User: The target is the human-type Sm-like protein LSm8, which associates with U6 snRNA. Its sequence is: MSQLQSYVGKKILAVTNDGRILVGILCGLDQTTNIIMQNCQERIFSEDEGVEVVDLGLYLIRGDNIAIIGLLDEKEDAELDLENIQAAPLLALKH
The template is a nanobody: QVQLVESGGGLVQAGGSLRLSCAASGRTSDIVAMGWFRQAQGKEREFVATIIRIGDLTYYTNSVKGRFTISRDDATNTVYLQMNSLKPEDTAIYYCAAIDFPPDVPITQPHEDAYWGQGTQVTVSS

Backbone model:
Amino acid sequence: MSQLQSYVGKKILAVTNDGRILVGILCGLDQTTNIIMQNCQERIFSEDEGVEVVDLGLYLIRGDNIAIIGLLDEKEDAELDLENIQAAPLLALKH
Amino acid sequence: QVQLVESGGGLVQAGGSLRLSCAASGRTSDIVAMGWFRQAQGKEREFVATIIRIGDLTYYTNSVKGRFTISRDDATNTVYLQMNSLKPEDTAIYYCAAIDFPPDVPITQPHEDAYWGQGTQVTVSS
């Protein structure tokens, strides 16, 4: 709880229990670790195409649906060429 | 289980102000966000503003930012939309919406699982 509170105002990456990858600015959280993100985008990996980015805007995530959460290094992230990443999926959480 | 009643709509000249109210009743203790959508004639319902219990966050669509202010009175479970510097483009039916759990969709999208009021007309004359 206290560690995640220090992420408020910062860009984070969240992985849901069903394997969705969500990137956005953490705006707040509650005692059950429900979180609210703004400028939220979903990154969808595939073998055939680059990463598809879907803008979700203002997005709430249930605390019981968060598998992984961490700070996103904006400089390293900005250097990624998402259109040309045909990466091994995180689908191991979904298979 | 939640009922929403809007009030405060009406006719106003461009540049004028209105204050909309949305009173929530019923099982209101579970509400996690309340907000406003609007629908102009011939258009789809669009997001205007929301106030979210998580993090005490307010959020606005770009076209109203700086002109509209959303606020909440916890004692009465009432949400207000103060609309200043109104433009003819703001003419619409304004709907109050509430959600009682985090949805699996963006809060800025209208969805079936939200509670909705009946709407209040705002007309801005040029």
Edits always name nanobody residues, and each chain is numbered sequentially from its first residue. All structures and binding outcomes here come from a computer model's predictions, not from measurements. Consider a mutant with Y59I in CDR2 plus F101I and P102S in CDR3. What did the old residues do, and how does it fare?

Expert: In the template, Y59 packs against target L58, F101 only grazes target R62, and P102 rests on target L60 and R62. With all three edits, predicted affinity decreases, so the template stays. The model doesn't place the mutant reliably enough to read new contacts. Losing two aromatic rings may cost packing surface, but the edits can't be separated.

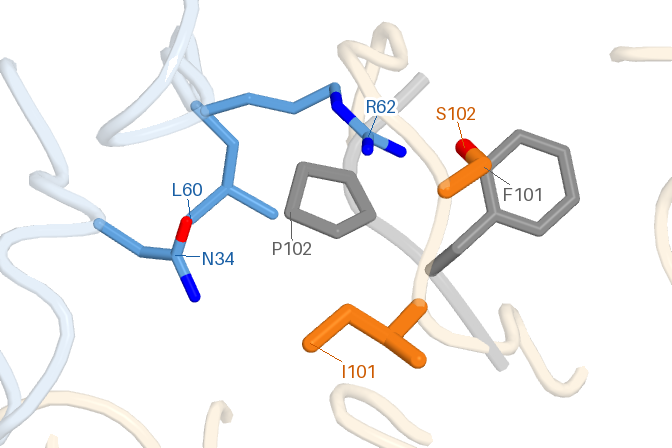
Edits F101I and P102S, modelled onto the template's pose near target N34, L60 and R62, with old side chains gray, new ones orange and target residues blue. Dashes in these pictures mark polar contacts in a single prediction; the discussion ignores those that don't recur across predictions.

User: Next, a single edit in CDR2: I54Q. What does I54 touch?

Expert: I54 sits among target L29, I36 and L60, a greasy cluster. The edit is predicted to impair binding, and the template is kept. No trustworthy pose shows where Q54 goes. A likely reason is polarity: glutamine's amide is poorly suited to a spot lined by hydrophobic side chains.

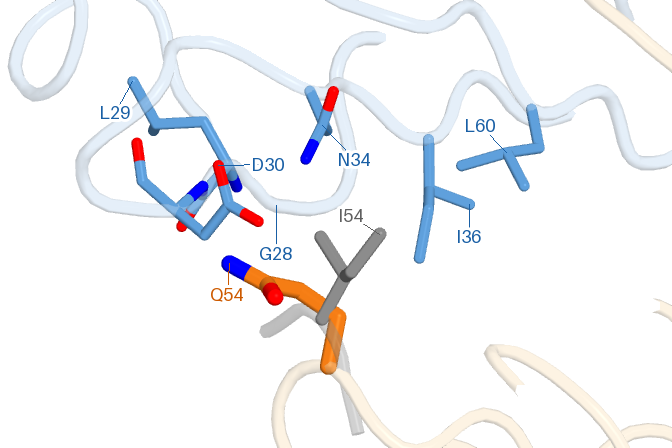
Edit I54Q, with target residues G28, L29, D30, N34, I36 and L60.

User: What about I52V in CDR2 together with P102W and I107F in CDR3?

Expert: I52 packs on target I36 and L58, and P102 on target L60 and R62. I107 pairs backbone to backbone with target L58 while its side chain covers L58 and L60. This mutant is predicted to weaken binding greatly, so the template stands. Again there is no dependable pose. Two bulky aromatics might crowd the interface, though the result belongs to the three edits jointly.

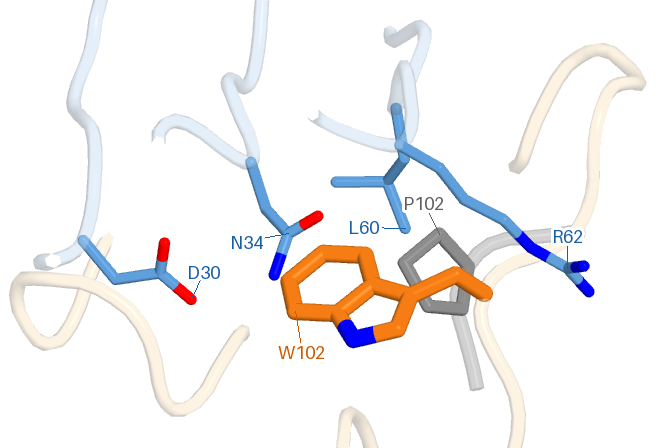
Edit P102W, with target residues D30, N34, L60 and R62.

User: Now three CDR3 edits at once: P102G, T108D and Q109K.

Expert: P102 still packs on target L60 and R62, T108 just brushes target L58, and Q109 has no lasting contact. Together the edits are predicted to improve binding, and all three join the template. G102 now merely skims target R62. The D108 side chain hydrogen-bonds to the backbone of target L58 and packs on that residue, while the K109 side chain hydrogen-bonds to the backbone of target D55. Elsewhere, V32 gains packing on target L60, and F101 on target N34. The new polar contacts probably help, but no single edit can claim the gain.

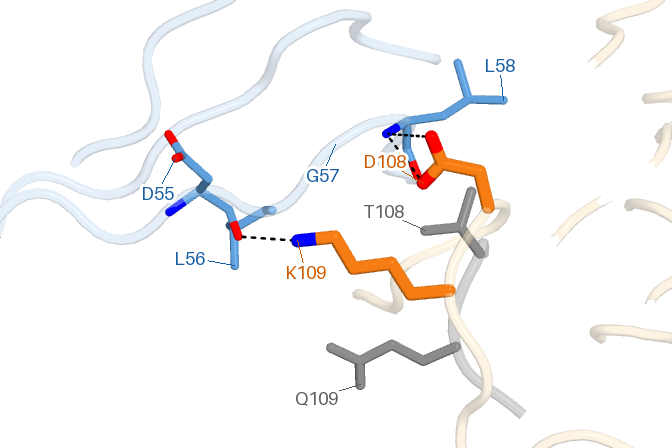
Edits T108D and Q109K, with target residues D55, L56, G57 and L58.

User: Take I107L in CDR3, swapping one branched hydrophobic residue for another.

Expert: I107 holds its backbone pairing with target L58 and packs on that residue. Predicted affinity is essentially unchanged, so the template keeps I107. L107 retains the pairing and packs on both L58 and L60 of the target. Against that, V32 loses target L60 and D104 loses a salt bridge with target R20. The two side chains are alike in size and greasiness, which plausibly explains the near tie.

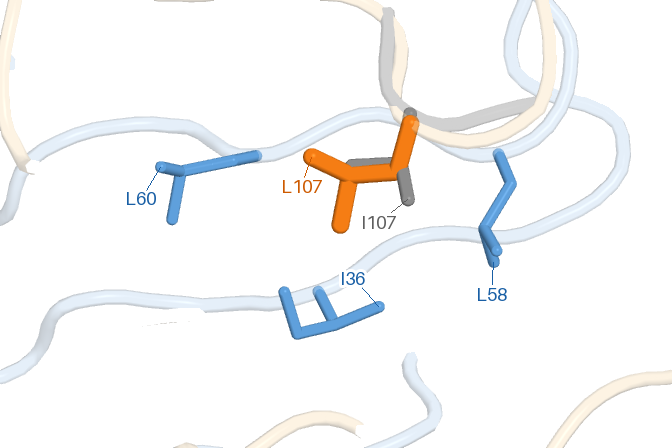
Edit I107L, with target residues I36, L58 and L60.

User: And D108M, at one of the newly introduced CDR3 positions?

Expert: D108 both hydrogen-bonds to the backbone of target L58 and packs on it. With methionine there, predicted affinity decreases, and D108 remains in the template. M108 still packs on target L58, but the hydrogen bond is gone. Since methionine can't replace that bond, its loss is the likely cause.

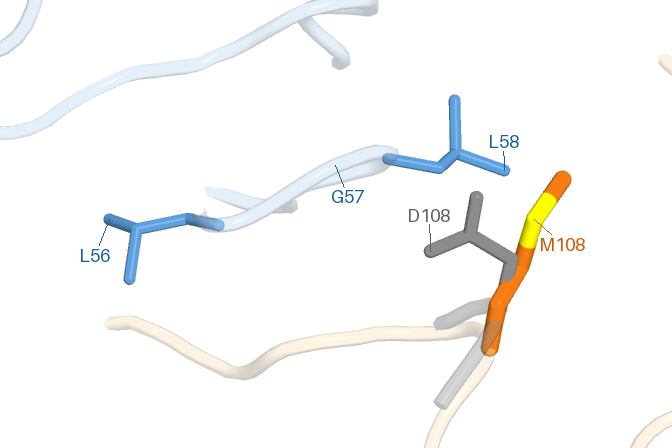
Edit D108M, with target residues L56, G57 and L58.

User: Here is a pair: Y59F in CDR2 and D104G in CDR3.

Expert: Y59 packs on target C27 and L58. D104 is busy: a salt bridge with target R20, a hydrogen bond to target N65, and packing on target Y59 and I61. Even so, the pair is predicted to strengthen binding, and both edits enter the template. F59 keeps its contacts and adds target I36; G104 offers only a backbone hydrogen bond to target Y59. K109 loses its hydrogen bond to D55 in this pose. F59 may suit its greasy neighbors better without the hydroxyl, but the contacts don't explain why giving up D104 is tolerated, and the edits aren't separated.

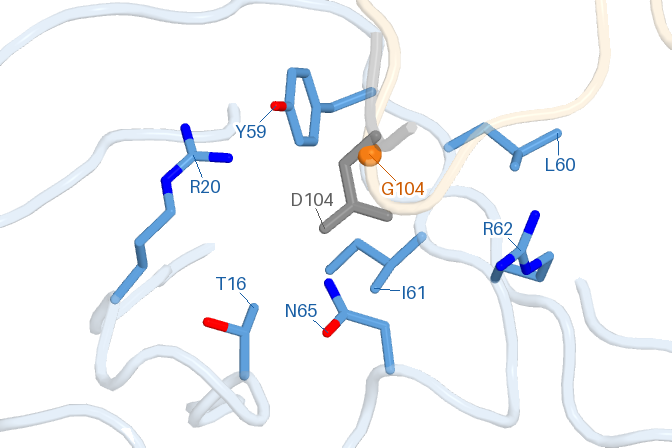
Edit D104G, with target residues T16, R20, Y59, L60, I61, R62 and N65.

User: Then F101L in CDR3, on its own.

Expert: F101 packs on target N34, L60 and R62. The edit is predicted to improve binding, so L101 is carried forward. It touches the same three target residues, while F59 loses its contact with target I36. Nothing in these contacts accounts for the gain; leucine's smaller size may simply fit better.

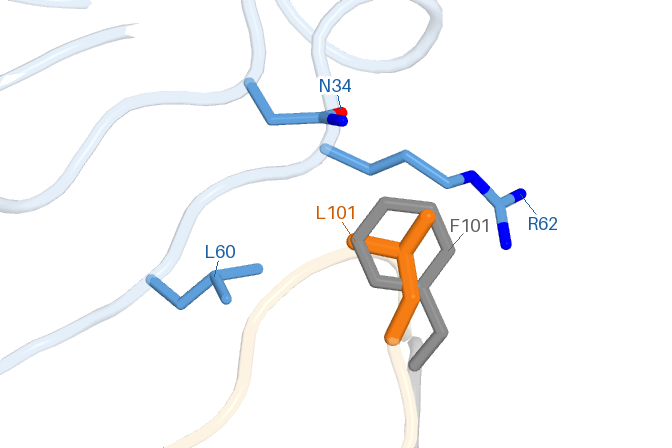
Edit F101L, with target residues N34, L60 and R62.

User: Try D30N in CDR1, F59Y in CDR2 and P106I in CDR3.

Expert: D30 has no steady partner, F59 packs on target C27 and L58, and P106 lies against target Y59. The trio is predicted to weaken binding, and the template doesn't change. N30 is equally idle. Y59 keeps target L58 but loses C27, and I106 adds target L56 to Y59. Meanwhile I54 loses target D30 and I36, and L101 loses target L60. Those lost hydrophobic contacts probably outweigh the one gained, with blame shared among the edits.

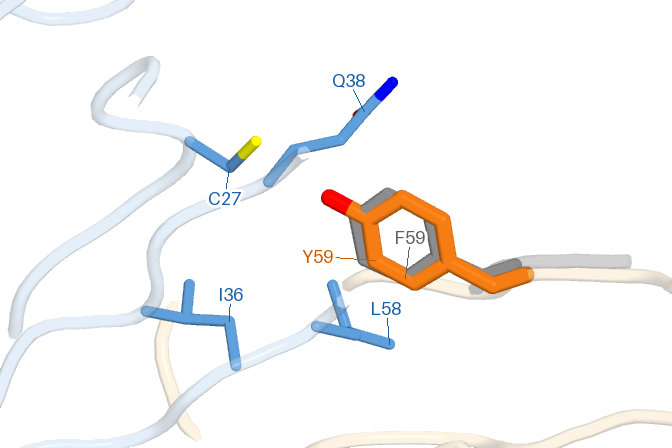
Edit F59Y, with target residues C27, I36, Q38 and L58.

User: What if the CDR3 lysine becomes greasy, as K109L?

Expert: K109 now forms a salt bridge with target D55, hydrogen-bonds to that residue's backbone, and packs on target L56. The edit sharply decreases predicted affinity, so K109 stays. L109 scarcely meets target L56. Also lost are L57's contact with target I36 and P103's with target R62. Leucine has no charge to pair with the acidic D55, which likely matters most.

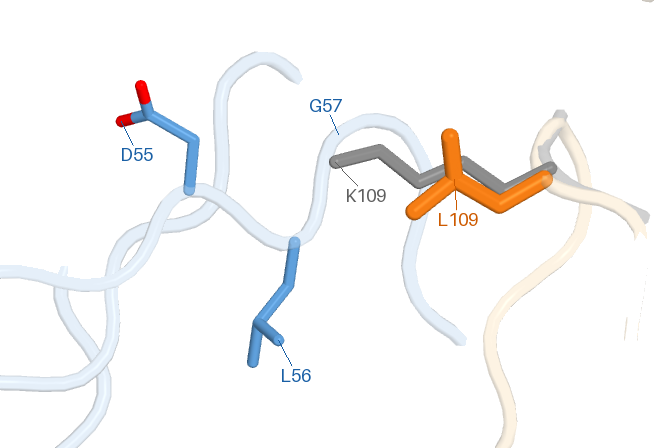
Edit K109L, with target residues D55, L56 and G57.

User: Consider V105L, a slightly larger side chain in CDR3.

Expert: V105 contributes a backbone-to-backbone hydrogen bond with target L60. The edit is predicted to impair binding severely, and the template retains V105. L105 preserves that bond, and L101 gains a backbone hydrogen bond to target R62. However, P103 loses its backbone pairing with R62, and both V32 and I54 lose target L60. The extra bulk may disturb neighboring contacts rather than its own.

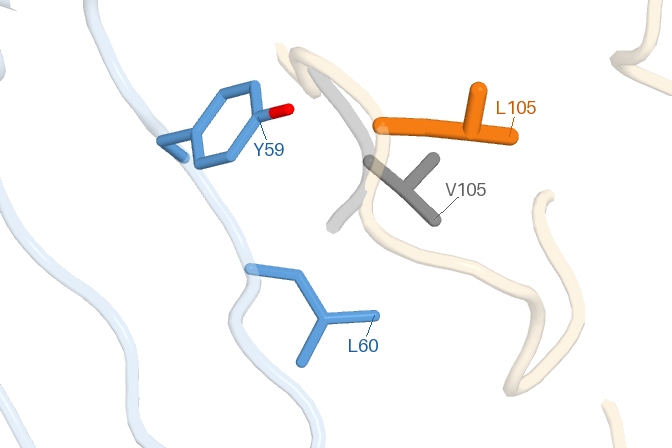
Edit V105L, with target residues Y59 and L60.

User: Next, G55S in CDR2 with L101F in CDR3.

Expert: G55 barely reaches target L29, whereas L101 packs on target N34, L60 and R62. Predicted affinity falls steeply, leaving the template as it was. S55 is as marginal as the glycine. F101 keeps N34 and R62 but loses L60; I54 and L57 both lose target I36, and P103 loses target R62. The larger ring may fit less well here, although G55S could contribute too.

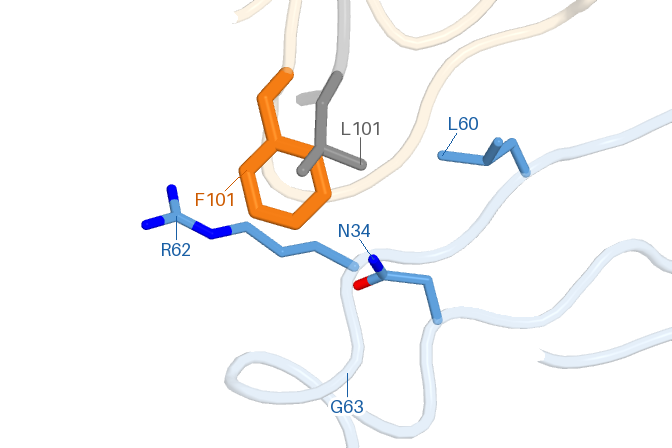
Edit L101F, with target residues N34, L60, R62 and G63.

User: Two CDR2 edits now: L57D and F59Y.

Expert: L57 packs on target C27 and I36, and F59 on target C27 and L58. The mutant is predicted to weaken binding, so neither edit is kept. D57 hardly touches C27 and no longer reaches I36. Y59 holds both of its contacts, while L101 loses target L60. A charged aspartate is probably a poor match for this hydrophobic patch, though F59Y can't be excluded as a contributor.

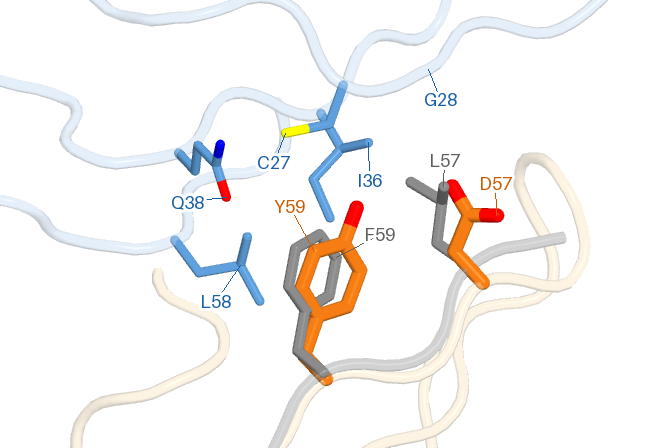
Edits L57D and F59Y, with target residues C27, G28, I36, Q38 and L58.

User: How about I107R in CDR3, bringing in a long, charged side chain?

Expert: I107 pairs with the backbone of target L58 and packs on target L58 and L60. Predicted affinity drops drastically, and I107 stays in the template. The model offers no reliable pose for R107. Placing a positive charge between two leucines is the probable problem.

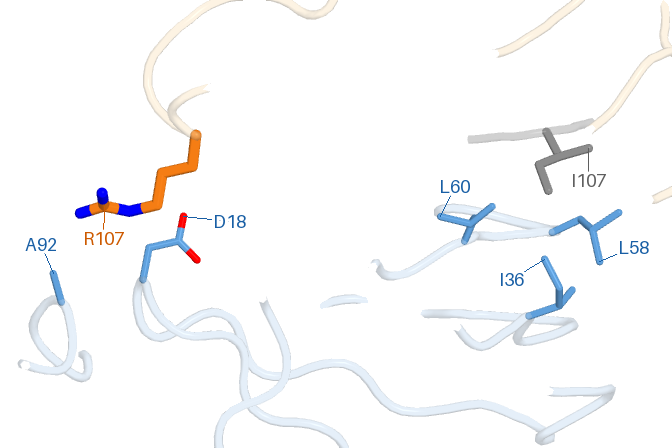
Edit I107R, modelled onto the template's pose near target D18, I36, L58, L60 and A92.

User: And V105Y, which puts an aromatic ring at that CDR3 position?

Expert: V105 again supplies the backbone pairing with target L60. The edit is predicted to impair binding, so valine remains. Y105 keeps the pairing, and I54 gains target I35, but V32 and I54 lose target L60 and P103 loses its backbone bond with R62. As with V105L, added bulk may upset the surroundings, though size alone doesn't explain why leucine fares worse than tyrosine.

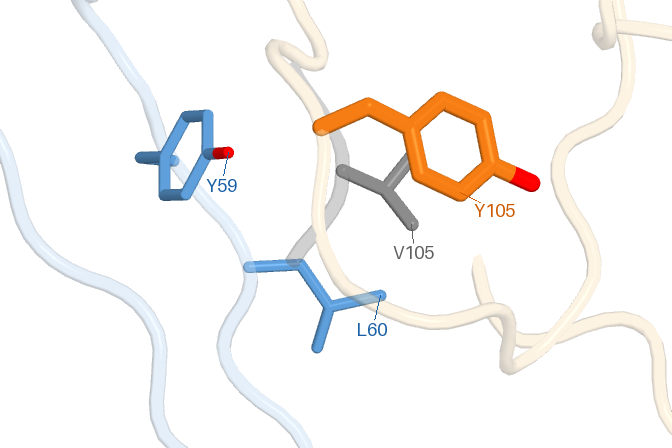
Edit V105Y, with target residues Y59 and L60.

User: Finally for CDR2 and CDR3 together, F59Y with K109Q?

Expert: F59 packs on target C27 and L58; K109 has its salt bridge and backbone hydrogen bond with target D55, plus packing on L56. Predicted affinity decreases, and the template is unchanged. Y59 keeps its packing and gains a hydrogen bond to target Q38. The Q109 side chain hydrogen-bonds to the backbone of target L56 instead, and P103 loses target R62. Neutral glutamine can't replace the salt bridge, a likely but not isolated cause.

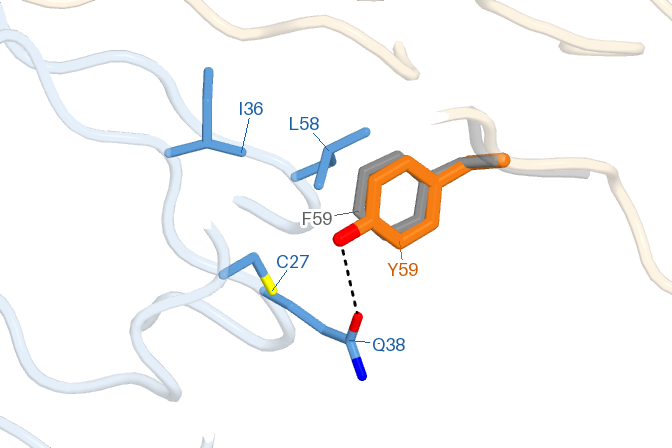
Edit F59Y, with target residues C27, I36, Q38 and L58.

User: So which design is best overall, and what does this target want from a binder?

Expert: The best is the template carrying Y59F, F101L, P102G, D104G, T108D and Q109K, with predicted affinity far above the starting design's: QVQLVESGGGLVQAGGSLRLSCAASGRTSDIVAMGWFRQAQGKEREFVATIIRIGDLTFYTNSVKGRFTISRDDATNTVYLQMNSLKPEDTAIYYCAAIDLGPGVPIDKPHEDAYWGQGTQVTVSS

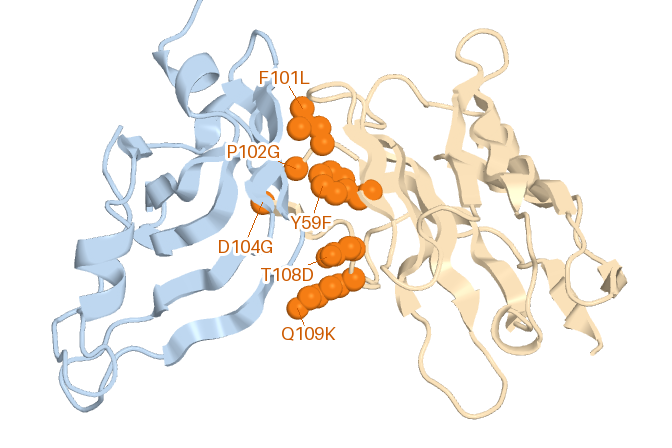
The whole final complex, with the target pale blue, the nanobody pale orange, and the side chains that differ from the start shown as orange spheres.

The predictions favor a greasy CDR2 against the target's hydrophobic strands. I54 and L57 cover target C27, L29, I36 and L60; glutamine at 54 hurts, and aspartate at 57 appears to, though it was only tried alongside F59Y. Phenylalanine at 59 looks preferable to tyrosine, but that edit never came alone.

In CDR3, position 107 needs a medium-sized aliphatic side chain over target L58 and L60: isoleucine and leucine are nearly equal, while arginine is strongly disfavored. Leucine at 101 beats phenylalanine. Valine at 105 is best left alone, since both larger replacements do worse despite keeping the backbone bond to target L60.

At the end of the loop, polarity pays. D108 is favored for its hydrogen bond to the backbone of target L58, and K109 for its positive charge beside target D55. Glycines at 102 and 104 came in with other edits, so their own value is unsettled. What to avoid, then, is polar or charged groups in the greasy center, extra bulk at 105, and loss of the charge at 109.